Minibinder design against an Enterococcus Knr4/Smi1-like protein

The target was a Knr4/Smi1-like domain-containing protein from Enterococcus.

Target sequence: MWKKLLKDIIREKKNYEELVNRGVTDNELSSLNEKSLTEFAFKFPVSFTDVLKEINGLEFNGTILYGTDEYLLDSDDGIKQRIYGLIEYNKIWYEVETNKQFIFLGESNISWFVYEKSSNMFCELDNPSGELIEKFNTIEELLEKMLKNALE

Starting binder: MSLEEALIELFRSYFKIRAKIFNRFSERISNRKSDSDDSEEKRIERFRKELERLRRYFFSRFLRILEKFQ

This is the structural model for those sequences.
Amino acid sequence: MWKKLLKDIIREKKNYEELVNRGVTDNELSSLNEKSLTEFAFKFPVSFTDVLKEINGLEFNGTILYGTDEYLLDSDDGIKQRIYGLIEYNKIWYEVETNKQFIFLGESNISWFVYEKSSNMFCELDNPSGELIEKFNTIEELLEKMLKNALE
Amino acid sequence: MSLEEALIELFRSYFKIRAKIFNRFSERISNRKSDSDDSEEKRIERFRKELERLRRYFFSRFLRILEKFQ
């Protein structure tokens, strides 16, 4: 289960004294969905926002799960790890027209992890070719693969 | 894709990942005062493990490319 994998990652990060982000607040989540509706005409499924409630952005071994952070000019506060957020990264992804069929949720050195709007499925795409590697019915299945790969 | 093109892409990927590993290590050093309990030894061990992970990735991808083009 992905929650056990997440706990294993958190333990490793703490062992190396790396910062671990908290879960998203209700206000941050409302702001995220408002901006996503404005920018992408998209509302994040509850299954994904429940993941953000556990951890608001994560990086480990080059695997990245995007969070709700906006573009920030402020200096690092030393409390959280800065992870580029869902809104700003997808605006950049959307500079390529064919990427607009997806909402990008995260990435690793070998894959992109996306939500496919037309099918309401989650997908792993090859980094950098964009070719489909695998489709998943649930975010839990996507995260299991993403986080297992991060721990390998 | 040709064998040559596949190998060129693999080397580009290797250097891209290597740069990311170096950037993360640099950031961890820069945050030293905000994380005063970090030991230099732990940061170096983490950096070294990330580099070893990259070497395994590169070798694994190299072998798969050779298998594909036999």

All structures and effects on binding were computed, and none was tested experimentally.

Ser39→Val + Arg46→Met + Arg56→Asp was predicted to impair binding severely relative to the starting binder, the initial working design. Arg46, on the binder's second helix, had rested against target Tyr16, Glu18 and Phe60, forming a salt bridge to Glu18 and a hydrogen bond to target Asn61. Methionine could supply neither polar bond, a plausible reason why no reliable binding mode emerged.

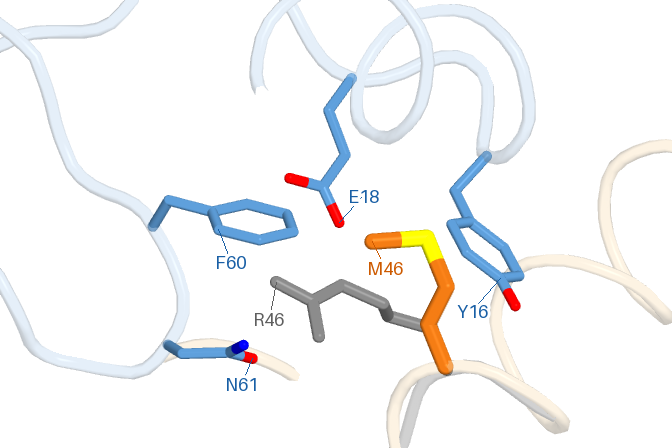
Arg46→Met overlaid on the earlier pose, with the old side chain gray, the new one orange and target Tyr16, Glu18, Phe60 and Asn61 blue. The close-ups each come from a single predicted structure, whose polar contacts are dashed; the description keeps to bonds found in a majority of the models.

Asn31→Tyr + Arg46→Ile also ranked far lower, and its placement was uncertain. Asn31, on the binder's first helix, had only grazed target Asp76, so exchanging the long, charged arginine for a branched hydrophobic residue seemed the likelier cause.

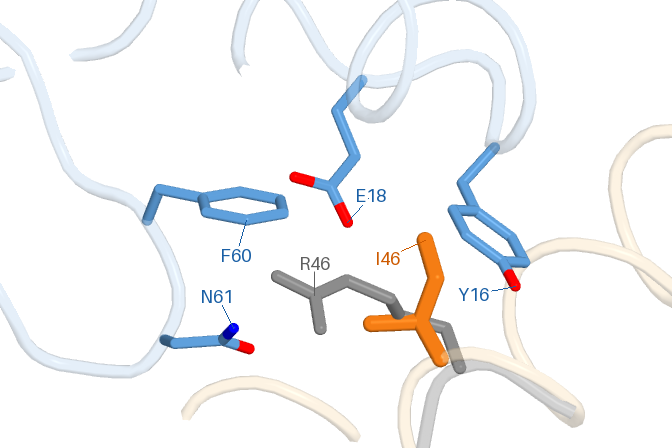
Arg46→Ile overlaid on the earlier pose, beside target Tyr16, Glu18, Phe60 and Asn61.

Arg46→Ile + Glu50→Lys + Tyr57→Glu was predicted to be highly damaging. Lysine might have relieved repulsion between binder Glu50 and target Glu59, but the design also gave up Arg46 and the ring that had lain against target Ile110. It could not be placed reliably.

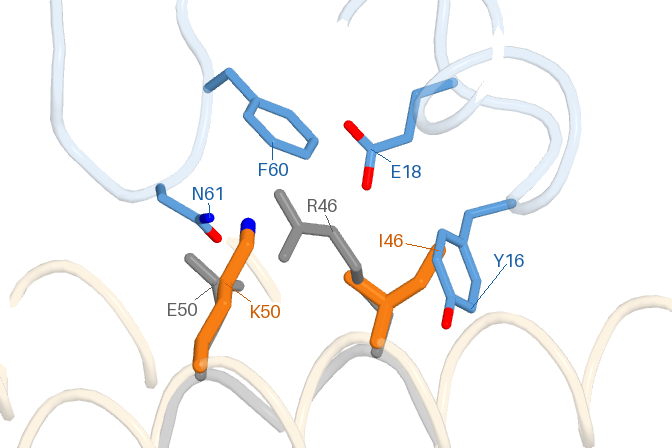
Arg46→Ile and Glu50→Lys overlaid on the earlier pose, near target Tyr16, Glu18, Phe60 and Asn61.

Asp38→Phe + Arg46→Met was predicted to destabilize the complex greatly, leaving no well-defined interface. Binder Asp38 had made no lasting contact, which again cast suspicion on the loss of arginine.

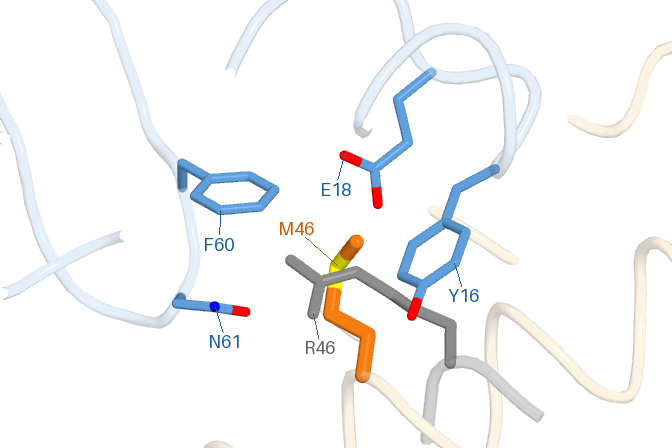
Arg46→Met with target Tyr16, Glu18, Phe60 and Asn61.

Asp38→Tyr + Arg53→Ser ranked far lower, with an uncertain orientation. From the second helix, Arg53 had donated hydrogen bonds to the target backbone at Asn61, Asn149 and Glu152. Serine was probably too short to reach, although its effect was not isolated.

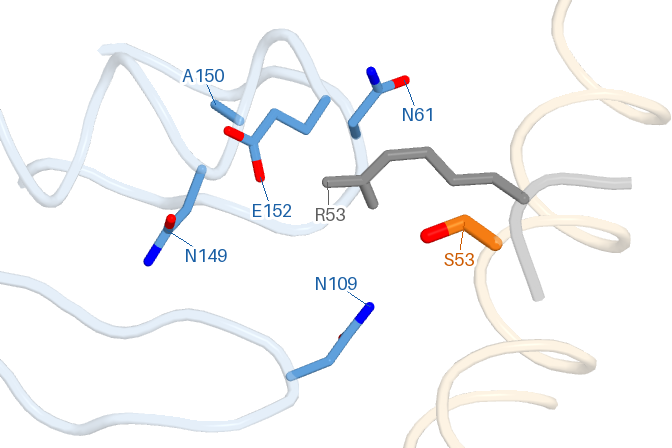
Arg53→Ser with target Asn61, Asn109, Asn149, Ala150 and Glu152.

Asp38→Arg + Arg46→Leu + Arg56→Tyr was predicted to impair binding sharply, and gave no dependable complex. Leucine could not pair with target Glu18, and a new arginine at binder position 38 apparently offered no substitute.

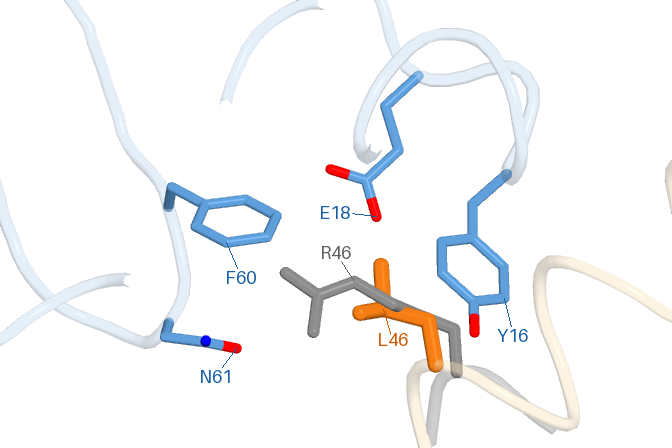
Arg46→Leu overlaid on the earlier pose, beside target Tyr16, Glu18, Phe60 and Asn61.

Arg43→His + Arg53→Lys + Tyr57→His was predicted to improve binding and became the working design. His57 still lay against target Ile110 but added hydrogen bonds to target Asp126 and the backbone of Asn127, suggesting that a smaller, polar ring suited this patch. His43 met target Tyr16, while Lys53 kept only the backbone bond to target Asn149.

The binder also shifted, bringing its Ser13 against target Pro128 and its Ile21 and Arg24 to target Asn109. In exchange, binder Glu45 left target Tyr16, and Arg46 stopped packing against target Glu18 and Phe60. No single mutation could be credited.

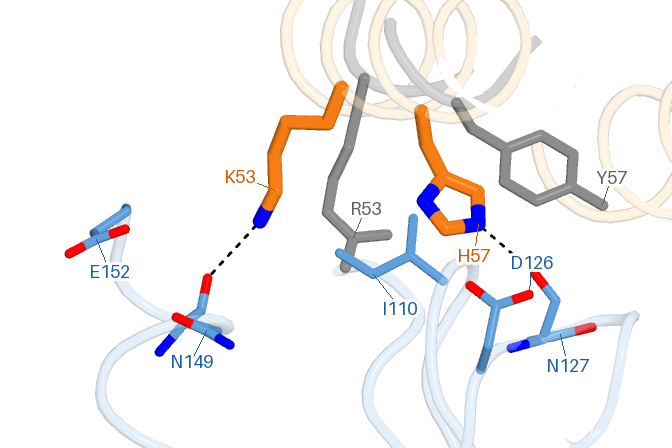
Arg53→Lys and Tyr57→His, with the old binder overlaid on the new pose, near target Ile110, Asp126, Asn127, Asn149 and Glu152.

Ser13→Ala + Arg64→Lys ranked higher and was carried forward. Ala13 stayed against target Pro128, whose nonpolar ring may have preferred a methyl group to a hydroxyl. Lys64 lost the arginine's salt bridge to target Glu131, so the contacts alone did not explain the gain.

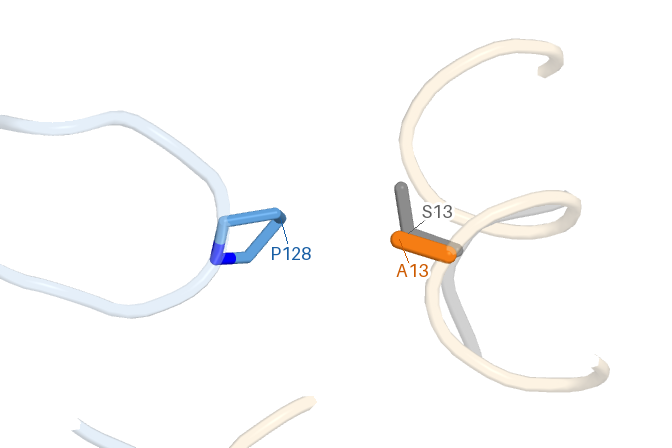
Ser13→Ala beside target Pro128.

Ile17→Ser + Arg46→Trp + Arg61→His was predicted to be very damaging, and no trustworthy arrangement was found. It removed the hydrophobic side chain facing target Asn109 along with the arginines paired with target Glu18 and Asp126. Any of these losses could have mattered.

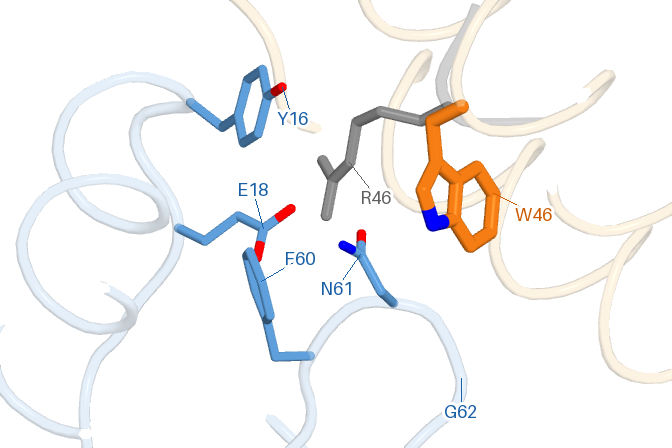
Arg46→Trp with target Tyr16, Glu18, Phe60, Asn61 and Gly62.

Glu50→Gln alone was predicted to impair binding. The neutral amide sat against target Asn61 as the acid had, but binder Arg24 lost its hydrogen bond to target Asn109. The negative charge may have helped position that arginine.

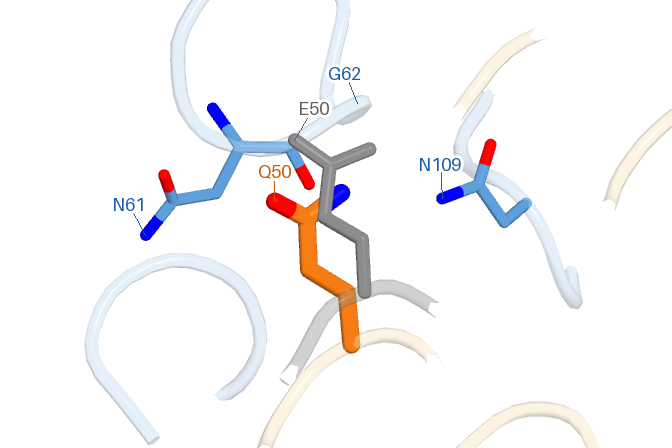
Glu50→Gln with target Asn61, Gly62 and Asn109.

Lys42→Asp + Leu54→Ile ranked far lower. Asp42 remained against target Tyr16, and Ile54 made fuller contact with target Asn109, but the bond from binder Arg24 to Asn109 disappeared. An acid near the target's glutamate-rich patch, or a beta-branched residue in the helix, may have been costly.

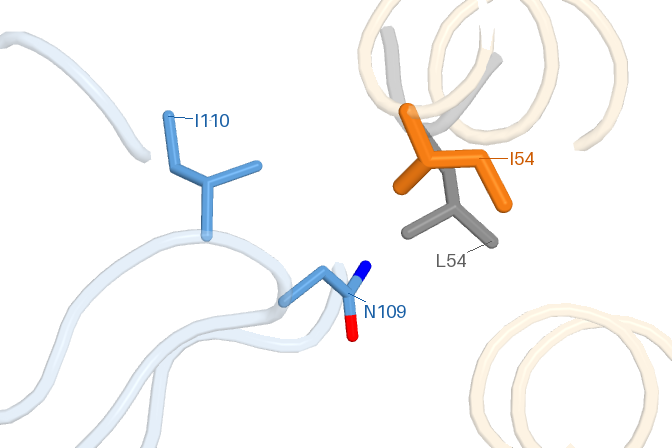
Leu54→Ile with target Asn109 and Ile110.

Ala13→Tyr + Ile21→Val + Glu50→Tyr was predicted to destabilize the complex severely. With the binder's position unresolved, one could only infer that the tyrosines crowded target Pro128 and Asn61, or that valine fell short of target Asn109.

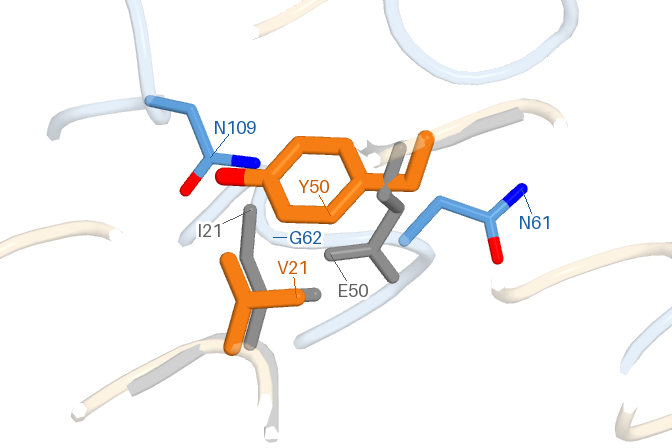
Glu50→Tyr and Ile21→Val overlaid on the earlier pose, near target Asn61, Gly62 and Asn109.

With Ser34→Arg + Phe58→Asn, the design ranked far lower and lacked a clear binding mode. Ser34, in the binder's loop, had merely brushed target Glu17, whereas Phe58 had covered target Pro128. Aromatic rings pair well with proline, making this the more probable loss.

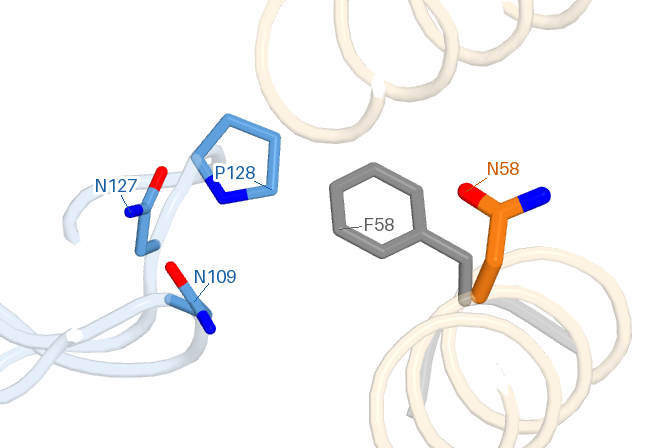
Phe58→Asn overlaid on the earlier pose, beside target Asn109, Asn127 and Pro128.

Ser34→Glu + Glu50→Arg + Phe58→Asp was likewise predicted to be highly damaging, with no reliable placement. Target Pro128 again lost its aromatic partner, while the charge reversal at binder position 50 and an added acid near target Glu17 may have compounded the harm.

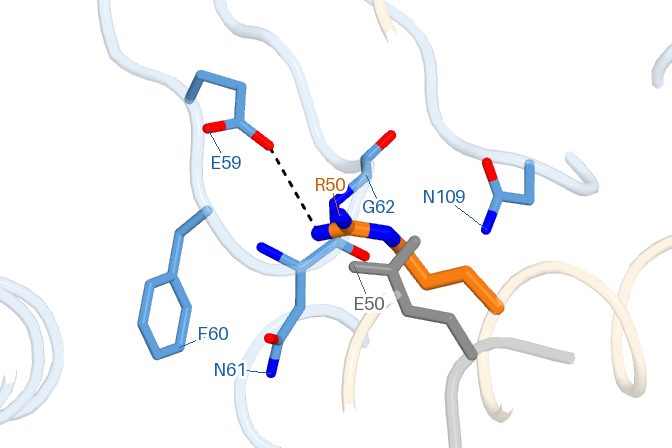
Glu50→Arg with target Glu59, Phe60, Asn61, Gly62 and Asn109.

Arg32→Asp + Glu50→Ala + Arg61→Asn was predicted to impair binding greatly and yielded no convincing interface. Asparagine could not reproduce the salt bridge from Arg61 to target Asp126, alanine offered target Asn61 less surface, and Asp32 may have repelled target Glu17.

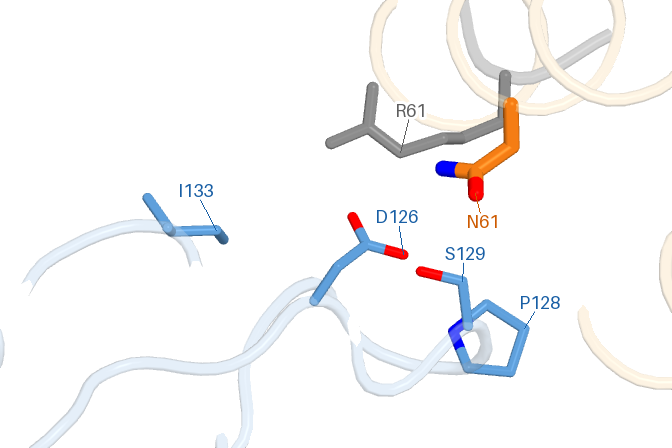
Arg61→Asn with target Asp126, Pro128, Ser129 and Ile133.

Arg28→Lys was predicted to stabilize the complex and entered the working design. On the first helix, lysine preserved the salt bridges to target Glu18 and Glu59 and also settled against Glu18, while the backbone of binder Ser34 gained a hydrogen bond to target Glu17. With charge unchanged, the slimmer side chain probably fitted better.

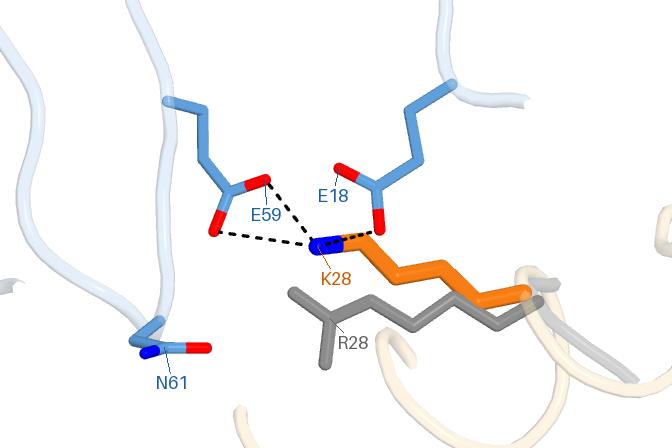
Arg28→Lys with target Glu18, Glu59 and Asn61.

Lys33→Pro + Arg46→Gln + Glu50→Gln ranked lower. The binder loop lost its backbone bonds from positions 33 and 34 to target Glu17, consistent with proline's rigidity and missing amide hydrogen. Gln46 touched target Tyr16 and Asn61 without the arginine's polar bonds, while Gln50 kept the contacts with target Asn61 and Asn109.

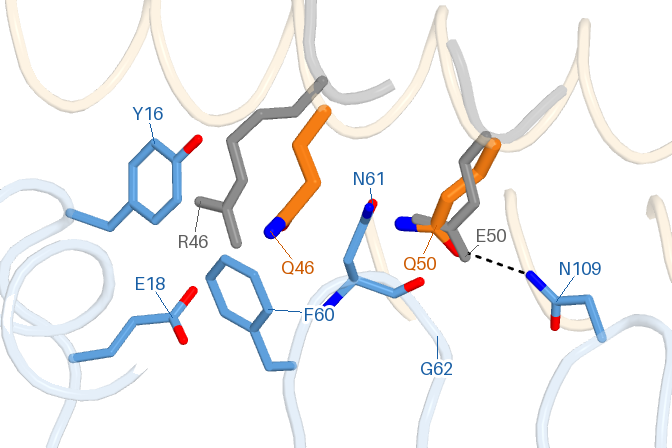
Arg46→Gln and Glu50→Gln with target Tyr16, Glu18, Phe60, Asn61, Gly62 and Asn109.

Ser26→Ile + Arg32→Leu was predicted to be advantageous and was kept. Leu32 lay against target Glu17, which arginine had scarcely reached. Binder Ser39 gained a hydrogen bond to that glutamate as Ser34 lost its own, and Arg46 added a salt bridge to target Glu12, although binder Glu50 came near the like charge of target Glu59. Ile26 made no persistent contact but might have steadied the first helix.

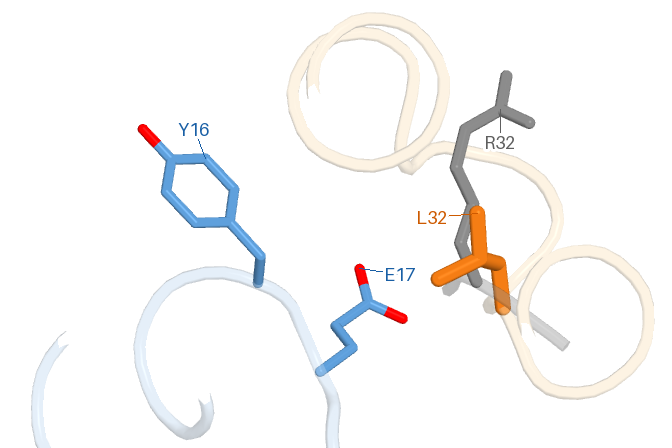
Arg32→Leu with target Tyr16 and Glu17.

Ser39→Val + Arg46→Met + Glu50→Gln was predicted to be tolerated, ranking about level with the working design, and was not adopted. Met46 lacked the salt bridges but nestled against target Tyr16, Phe60 and Asn61, and Val39 stayed against target Tyr16 and Glu17. Gln50 removed the repulsion with target Glu59, and binder Arg61 gained bonds to target Ser129 and Glu131. These gains perhaps offset the losses, which included hydrogen bonds to target Glu17 and Asn109. Arg46 was therefore replaceable in this setting.

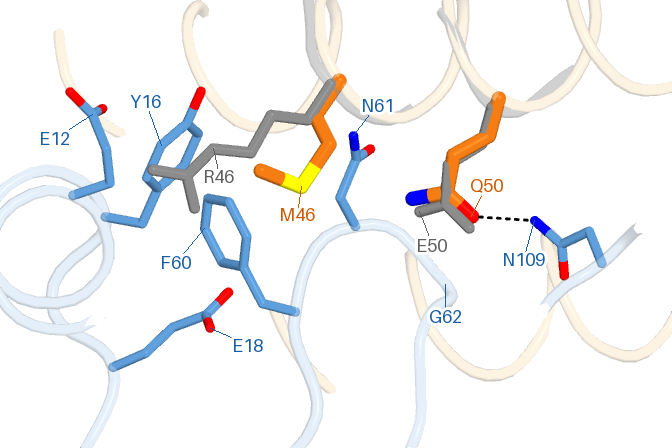
Arg46→Met and Glu50→Gln with target Glu12, Tyr16, Glu18, Phe60, Asn61, Gly62 and Asn109.

The best design overall carried Ser13→Ala + Ser26→Ile + Arg28→Lys + Arg32→Leu + Arg43→His + Arg53→Lys + Tyr57→His + Arg64→Lys. It ranked far higher than the start, with a confidently predicted interface.

Final binder: MSLEEALIELFRAYFKIRAKIFNRFIEKISNLKSDSDDSEEKHIERFRKELEKLRRHFFSRFLKILEKFQ

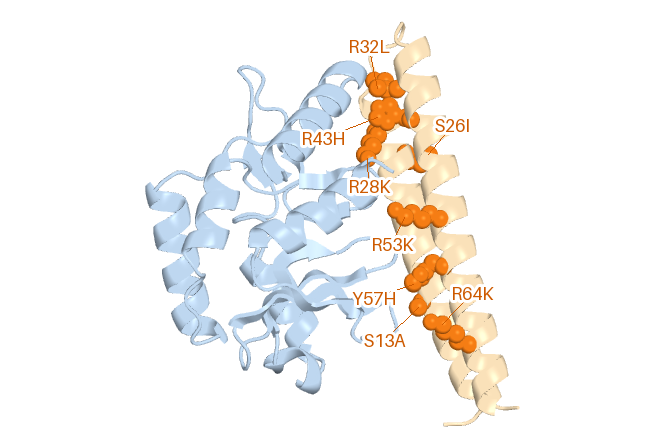
The final complex, with the target pale blue, the binder pale orange and side chains that differ from the start as orange spheres.

The predictions favored positive side chains facing the target's acids: binder Arg24 at target Glu59, Lys28 at Glu18 and Glu59, Arg46 at Glu12 and Glu18, and Arg61 at Asp126. They also favored nonpolar packing, with binder Leu10, Ala13 and Phe58 around target Pro128, binder Ile17, Ile21 and Leu54 against target Asn109, and binder Leu32 on target Glu17. Hydrogen-bonding residues completed the interface, notably binder Glu50 at target Asn109, Lys53 at Asn149, and His57 at Asp126 and Asn127.

The changes to avoid, judged mostly from combined mutations, were small polar residues at binder positions 53 and 58, tyrosine at 13 or 50, proline at 33, and new acids facing the target's Tyr16 to Glu18 stretch. Replacing binder Arg46 or Glu50 never raised the ranking, and broke even only when Met46, Gln50 and Val39 came together in an already improved design.